# A minibinder against a Caryophanon macro domain

A methionine sits in a surface loop of the target, a macro domain-containing protein from Caryophanon, with a phenylalanine as its neighbour. Its flexible, nonpolar side chain lies against the first helix of a 92-residue minibinder. Every structure and effect described here comes from computational prediction, and no binding has been measured.

Target sequence: MPYEFVNTPIEQMSVEAIVNPTNMFMQFSEGLSARLSECAGPAMQQDCTKLAPLHADEILITQGYNLPAKWVLHVLVPQWIEQGEEAISLCYARILQDAVTQRIHSLAMPLLCCEQVGFPKERSRQLATEVMDVFLRKHPTLHIYITDEQTPSA

Starting binder: QRYNFPEKLIDKAAEAYIAHGAITQKAVDKMSDEEKNDLANEVYDAITPMFFNGGLTLKEIIKKFPGFSEKDLVDLAKGDPEVYEAFKKELQ

A model of the two together, with the target as the first chain:
């Protein structure tokens, strides 16, 4: 299978790259970003402070620092309430395209917009699946892990 | 600490959010001055570590915020004496 859903915390994933959905200024002060910052060590925040702000169309790549992952892809959380669900689908697509462009073969990412802005997990899963089903037909060497720290229902 | 900024600066902060795709023009059109002031405080909170921890000059910082001048950054710091003096010193 070219993708799978896992409940391993993303900061523990030993993959080539992980995705950090974050705010415009890359202030890693709460939620998933805070956990990543804590595990990565202080240099990730220090480097990202100099590179902020993020554009909505931008994916910023940094090293993994003290994380098991080699790279971190920092992205602005989609503004779905005002821009619609299409903003979420586009963000998934940009992440996958950038992973291919960077020659990443294993990628872990959370369901977008769920933790930070309360978007329904099942709907984000559907959007991700739709994007991955189309995209991975062209890119069979990319393996994707969708992380959800809340245990998926049996 | 939260500051109250003049209309010029709160409008520029909102425009910077639009320029980065962080908020839409439609959303800004519905915002009160108080809500735009919250955005300006977030800009101020982001700029200070860029300068003090990141080692960026005011010239480098304004490249990240279209529409802001170096003087605008000094004006954002007016309520914070230590930052204000540091920004003024670099500007002149």
């Amino acid at each position: 299978m070219p993708y799978e859903f896992v409940n391993t915390p993303i900061e523990q994933m030993s993959v080539e790259a992980i995705v950090n959905p974050t705010n415009m200024f890359m202030q890693f002060s709460e939620g998933l970003s805070a956990r990543l910052s804590e595990c990565a060590g202080p240099a990730m925040q220090q480097d990202c402070t100099k590179l902020a702000p993020l554009h909505a169309d931008e994916i910023l790549i940094t090293q993994g620092y003290n994380l098991p992952a080699k790279w971190v892809l920092h992205v602005l959380v989609p503004q779905w309430i005002e821009q619609g669900e299409e903003a979420i689908s586009l963000c998934y697509a940009r992440i996958l395209q950038d992973a291919v462009t960077q020659r990443i073969h294993s990628l872990a990412m959370p369901l977008l917009c769920c933790e930070q802005v309360g978007f329904p997990k099942e709907r984000s899963r559907q959007l991700a699946t739709e994007v991955m089903d189309v995209f991975l037909r062209k890119h069979p060497t990319l393996h994707i892990y969708i992380t959800d720290e809340q245990t998926p229902s049996a | 600490q939260r500051y109250n900024f003049p209309e010029k600066l709160i409008d520029k902060a909102a425009e910077a959010y639009i320029a980065h795709g962080a908020i839409t023009q439609k959303a800004v059109d519905k915002m009160s001055d108080e809500e735009k002031n919250d955005l300006a405080n977030e800009v101020y909170d982001a700029i200070t570590p860029m300068f003090f921890n990141g080692g960026l000059t005011l010239k480098e910082i304004i490249k990240k915020f279209p529409g802001f001048s170096e003087k605008d950054l000094v004006d954002l710091a007016k309520g914070d004496p230590e930052v204000y003096e540091a920004f003024k010193k670099e500007l002149q």

The methionine is target M24, and the phenylalanine is F25. In the starting design, binder Y17 in helix 1 rests against both. Binder H20 meets target M24, P53 and H55, and forms a main-chain hydrogen bond with the backbone of target A56. In the following loop, binder A22 also touches M24. Farther along, binder helices 3 and 4 meet the target stretch from T49 to P53, while binder A46 and F65 lie against F25.

Each mutant is made from the best design so far, called the template, and is compared with it.

## Helix 1 and the residues around target F25

The first mutant carries Y17F+E70A, and its predicted affinity increases. Binder F17 keeps the contacts that tyrosine makes with target M24 and F25, and binder T24 gains a contact with target E82. Position 70, in binder helix 5, has no stable contact with the target as either glutamate or alanine. Removing a hydroxyl beside nonpolar side chains is a plausible benefit, since burying a polar group costs it favorable interactions with water. The substitutions arrive together, however, so neither can take the credit alone. Both enter the template.

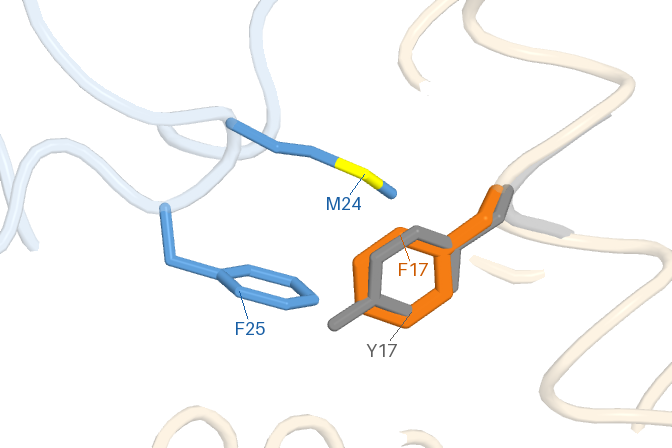
Binder Y17F beside target M24 and F25, with the old side chain in gray, the new one in orange and target residues in blue. Only one of the repeated predictions is pictured each time, with dashes for its possible hydrogen bonds; only those that persist from model to model count as bonds in the text.

With K64Q+F65A, predicted affinity decreases sharply. Binder K64, in helix 4, donates hydrogen bonds to the backbone of target K50 and A52, whereas the shorter, neutral glutamine lies against A52 and P53 without those bonds. In the adjoining binder loop, trimming F65 to alanine removes its contact with target F25. The links from binder A22, T24 and P49 to target Q79, E82 and T49, respectively, also disappear. Polar and nonpolar losses may both contribute, and the template is unchanged.

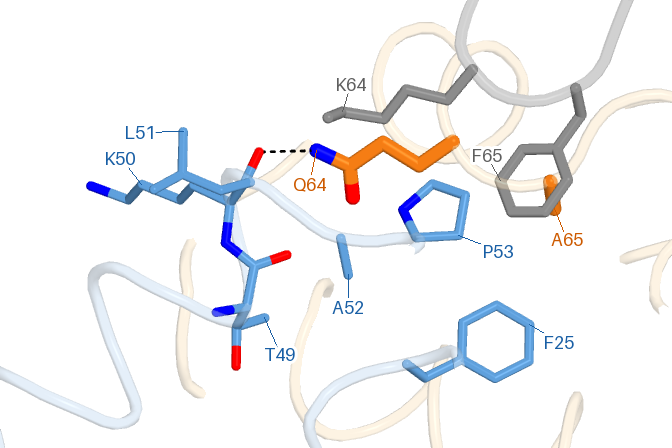
Binder K64Q+F65A with target F25 and the stretch from T49 to P53.

## The end of helix 1 and its loop

G21Y brings a large decrease in predicted affinity. Binder G21 sits in the loop just after helix 1, where it only grazes target H55, A56, L76 and Q79. Tyrosine makes a fuller contact with A56, but the backbone hydrogen bonds from binder A19 to target H55 and from binder A22 to target Q79 are lost, as is the contact of binder T24 with target E82. Glycine fits tight spaces and adopts backbone angles that other residues resist, and either property could matter here. The template keeps it.

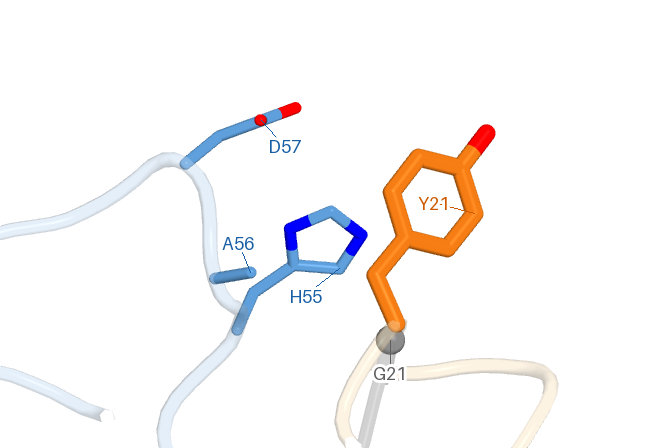
Binder G21Y next to target H55, A56 and D57.

One position along, A22S lowers predicted affinity steeply. The methyl group of binder A22 rests on target M24, and its backbone bonds to target Q79. Serine makes only glancing contact with these and nearby residues, and the bond between binder A19 and target H55 goes too. Because the change in size is small, a reasonable inference is that a hydroxyl is poorly suited to the nonpolar surroundings of target M24 and L76. Alanine stays.

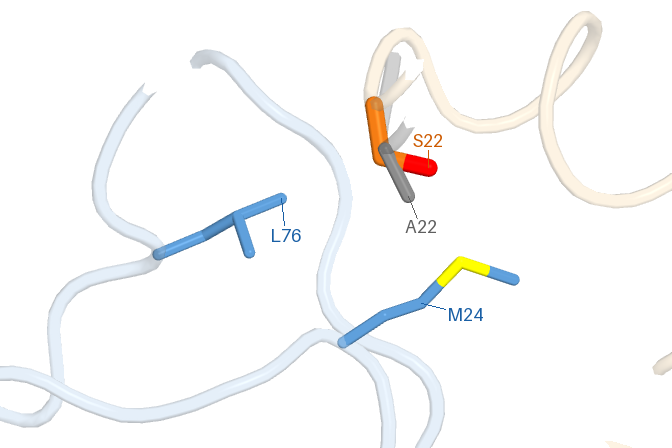
Binder A22S with target M24 and L76.

Predicted affinity increases with A16L, in helix 1. Binder A16 scarcely reaches target M24, while the longer leucine settles against it. Leucine is comfortable in a helix and supplies additional nonpolar surface, which may suit this position beside binder F17. As a single substitution, it can be credited with the gain, although the mechanism remains an inference. L16 joins F17 and A70 in the template.

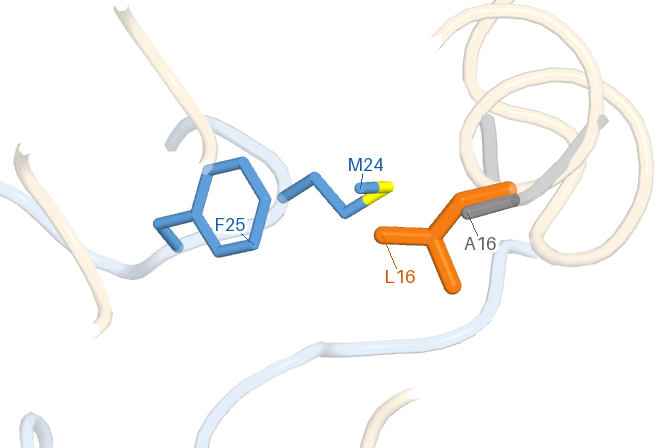
Binder A16L beside target M24 and F25.

Back in the loop, A22Y causes a large drop in predicted affinity. Binder Y22 retains contact with target M24 and also presses against L76 and Q79. Yet the backbone hydrogen bond to Q79 is gone, and binder E42, in helix 3, loses the contact it has with target F25 in the template. The ring may be too bulky for the binder to sit as before, so touching more of the target need not help. The mutant is set aside.

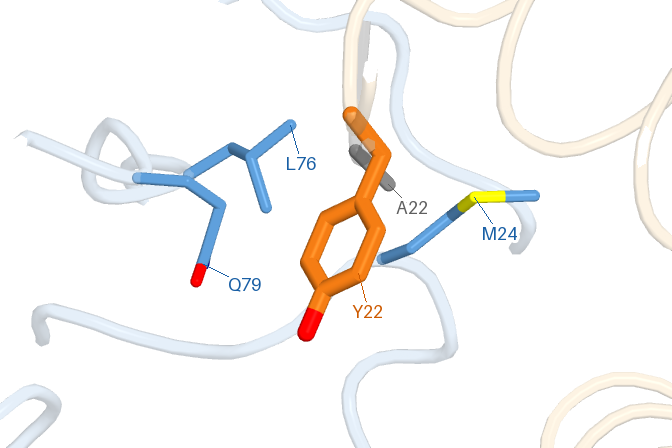
Binder A22Y among target M24, L76 and Q79.

## Facing the target stretch from K50 to A56

For G21V+K64I, predicted affinity decreases greatly. In the template, binder G21 lies close to target A56, L76 and Q79, and binder K64 bonds to the backbone of target K50 and A52. The mutant cannot be placed reliably on the target, so its contacts are unknown. On chemical grounds, valine restricts the backbone far more than glycine does, and an isoleucine side chain cannot donate hydrogen bonds. Either could be responsible, and neither is kept.

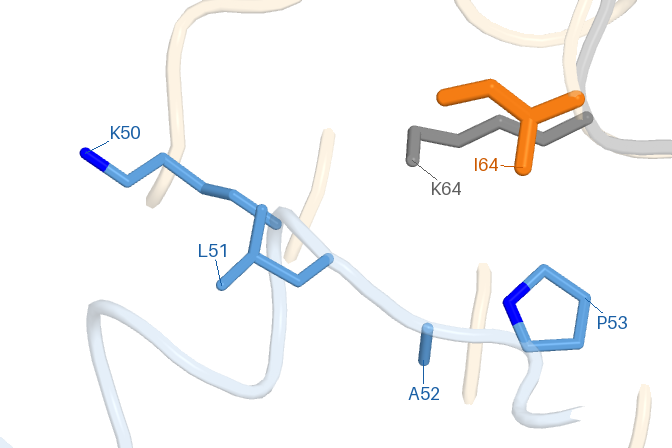
Binder K64I, overlaid on the template's pose, with target K50, L51, A52 and P53.

The helix 1 pair F17Y+H20W sends predicted affinity down sharply. Binder F17 normally covers target M24 and F25, while binder H20 fits against target M24, P53 and H55 and bonds to A56 through the backbone. This mutant restores the hydroxyl at 17 and puts a much larger, fused ring system at 20. Crowding by tryptophan is conceivable, but the predicted arrangement is too uncertain for contacts to explain the result. The template stands.

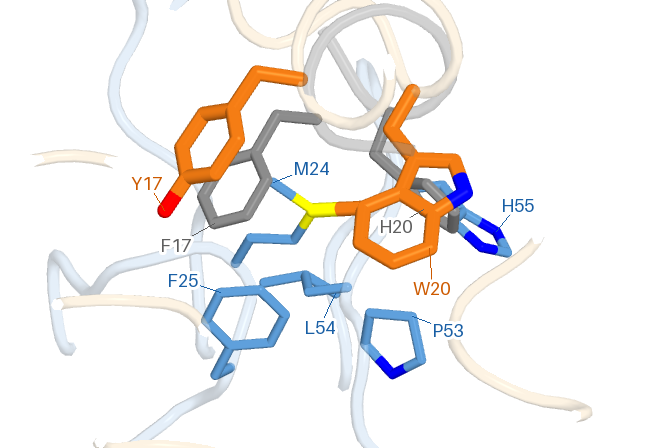
Binder F17Y+H20W with target M24, F25, P53, L54 and H55.

Combining G21Y+D45N gives a large decrease in predicted affinity. Where binder G21 makes only light contact, tyrosine now leans on target H55 and A56, and binder H20 picks up target L54. Binder position 45, in helix 3, merely brushes target Q27 as either aspartate or asparagine. The added contacts do not account for the loss. Since G21Y is also costly alone on an earlier template, it is the likelier cause. Both substitutions are dropped.

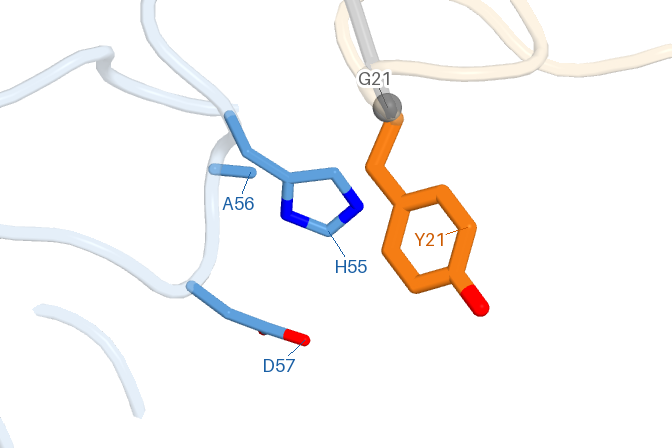
The G21Y substitution of binder mutant G21Y+D45N, near target H55, A56 and D57.

## The helix 1 face against target M24

F17S decreases predicted affinity. The ring of binder F17 spans target M24 and F25, but serine hardly reaches M24 and leaves F25 altogether. Tyrosine and phenylalanine can each make both contacts, which suggests that this position benefits from a large ring covering the nonpolar pair. F17 remains in the template.

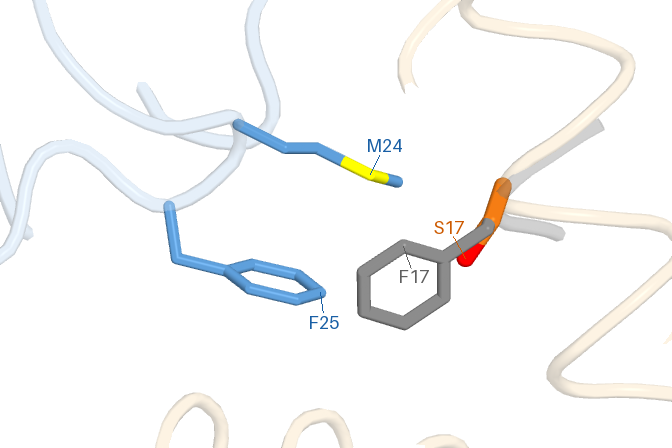
Binder F17S opposite target M24 and F25.

With L16V, predicted affinity is essentially unchanged. Valine is shorter than leucine and only skims target M24, and binder E42 loses its contact with target F25. This qualifies the reading of A16L: close contact with M24 cannot be the whole explanation if valine does about as well without it. Perhaps position 16 simply benefits from more nonpolar bulk than alanine offers. The template retains leucine.

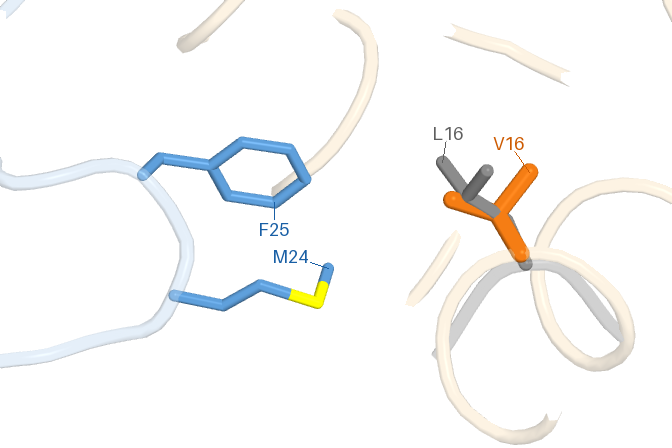
Binder L16V alongside target M24 and F25.

## Helix 3 and the loop near target Q79

Predicted affinity falls a long way with M50Y. Binder M50, in helix 3, lies against target T49 and A52. Tyrosine keeps the T49 contact and replaces the packing on A52 with a hydrogen bond to its backbone, while binder E42 parts from target F25. A flexible methionine may follow this surface better than a rigid ring does. A new hydrogen bond also brings no assured gain, because both partners must give up bonds to water. M50 is retained.

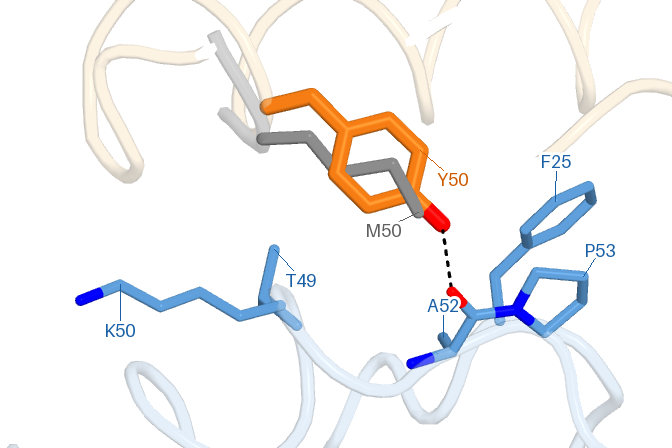
Binder M50Y with target F25, T49, K50, A52 and P53.

The loop mutant A22L+I23N shows a strong decrease in predicted affinity. Binder L22 contacts target M24, L76 and Q79 but lacks alanine's backbone bond to Q79. At binder position 23, isoleucine's faint contact with Q79 gives way to a hydrogen bond from asparagine to target E82. The backbone of binder G21 gains a bond to target Q83, and binder E42 loses target F25. The new bonds apparently fail to offset the cost of the changes, and the template stays as it is.

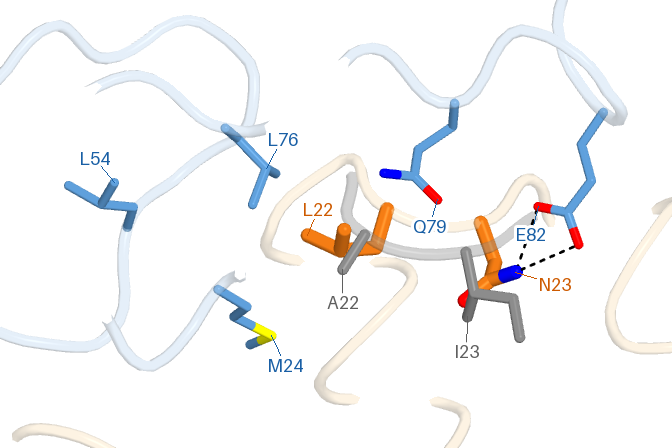
Binder A22L+I23N with target M24, L54, L76, Q79 and E82.

A22L alone also decreases predicted affinity by a wide margin. Leucine makes the same contacts as in the double mutant, again losing the bond to target Q79, with the same changes at binder G21 and E42. This shows that A22L is sufficient for a large loss without I23N. Taken with serine and tyrosine, it suggests that position 22 needs to be both small and nonpolar. The template keeps A22.

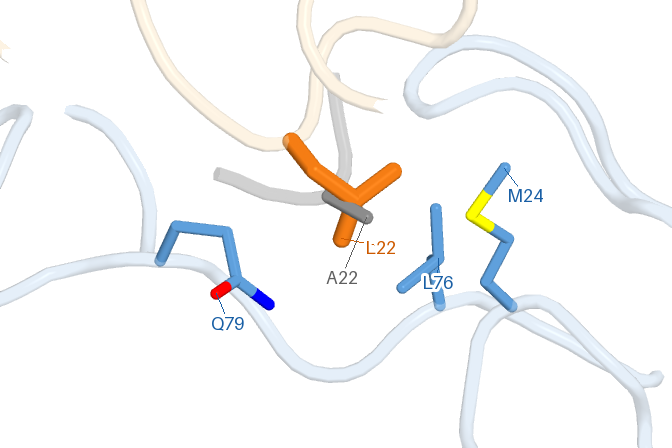
Binder A22L against target M24, L76 and Q79.

## Around target F25 and P53

A46I+K64P produces a steep decrease in predicted affinity. In the template, binder A46 in helix 3 sits against target F25, and binder K64 reaches the backbone of target K50 and A52. No dependable placement emerges for the mutant, so any explanation rests on general chemistry. Isoleucine could crowd F25, while proline removes lysine's hydrogen-bonding group and may distort helix 4. Their effects cannot be separated, and neither is carried forward.

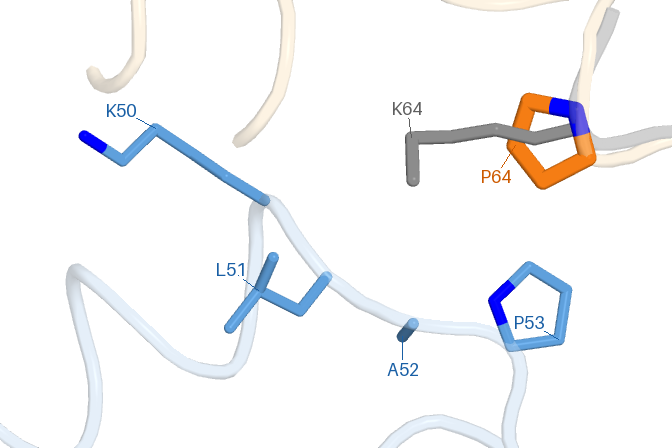
Binder K64P, superimposed on the template's pose, with target K50, L51, A52 and P53.

With H20F+P49A, predicted affinity increases. Binder F20 preserves histidine's contacts with target M24, P53 and H55, along with the main-chain bond to target A56. In helix 3, binder P49 rests on target T49, whereas alanine only just reaches it. No new contact explains the gain. Phenylalanine may better match the nonpolar surfaces of M24 and P53, and alanine may make helix 3 more regular, but neither substitution is tested alone. Both are adopted.

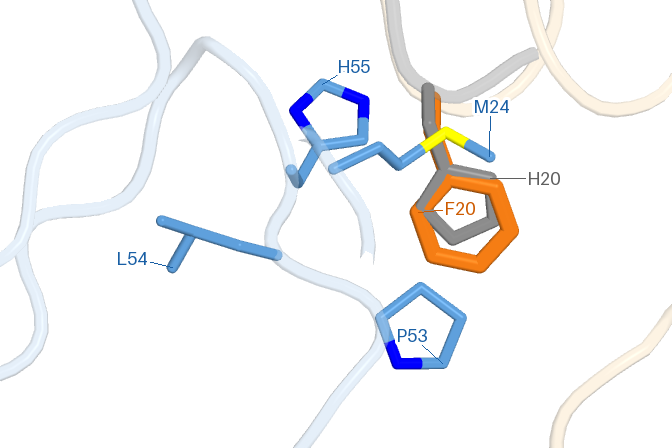
Binder H20F amid target M24, P53, L54 and H55.

## The whole interface

The best design overall is this last mutant, which carries A16L+Y17F+H20F+P49A+E70A relative to the start. Its predicted affinity is far higher than that of the starting binder, and its interface is modelled with confidence.

Final binder: QRYNFPEKLIDKAAELFIAFGAITQKAVDKMSDEEKNDLANEVYDAITAMFFNGGLTLKEIIKKFPGFSAKDLVDLAKGDPEVYEAFKKELQ

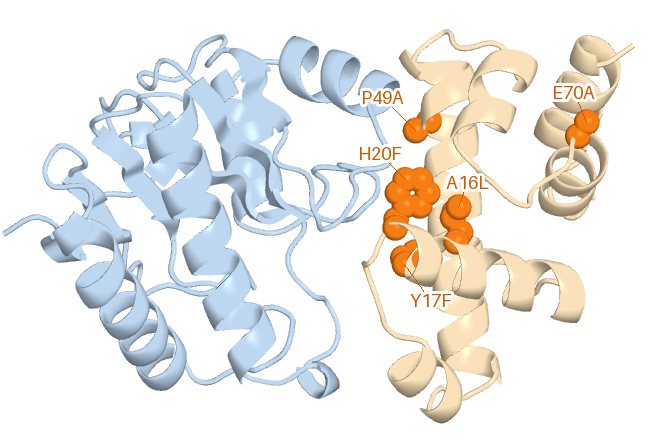
The final complex, with the target in pale blue, the binder in pale orange and the side chains that differ from the start as orange spheres.

The predictions favor a binder that surrounds target M24 and F25 with largely nonpolar surface. On binder helix 1, that means leucine or valine at 16, phenylalanine at 17, and a single ring at 20, where the backbone bonds to target A56. The best design has phenylalanine there, paired with alanine at 49. Binder E42, V43, A46 and F65 complete the cover over target F25.

In the loop after helix 1, the predictions favor glycine at 21 and alanine at 22. Facing target T49 to P53, they favor a flexible methionine at binder position 50 and probably a lysine at 64 that can reach the target backbone, although K64 is only ever changed alongside another residue.

The substitutions they disfavor are added bulk at binder positions 21 or 22, serine at 17 or 22, and tyrosine at 50. Tryptophan at 20, isoleucine at 46 and alanine at 65 are suspect on the evidence of double mutants alone. For this target, predicted affinity is best served by ample nonpolar side chains on helix 1 and very small residues at the start of the loop that follows.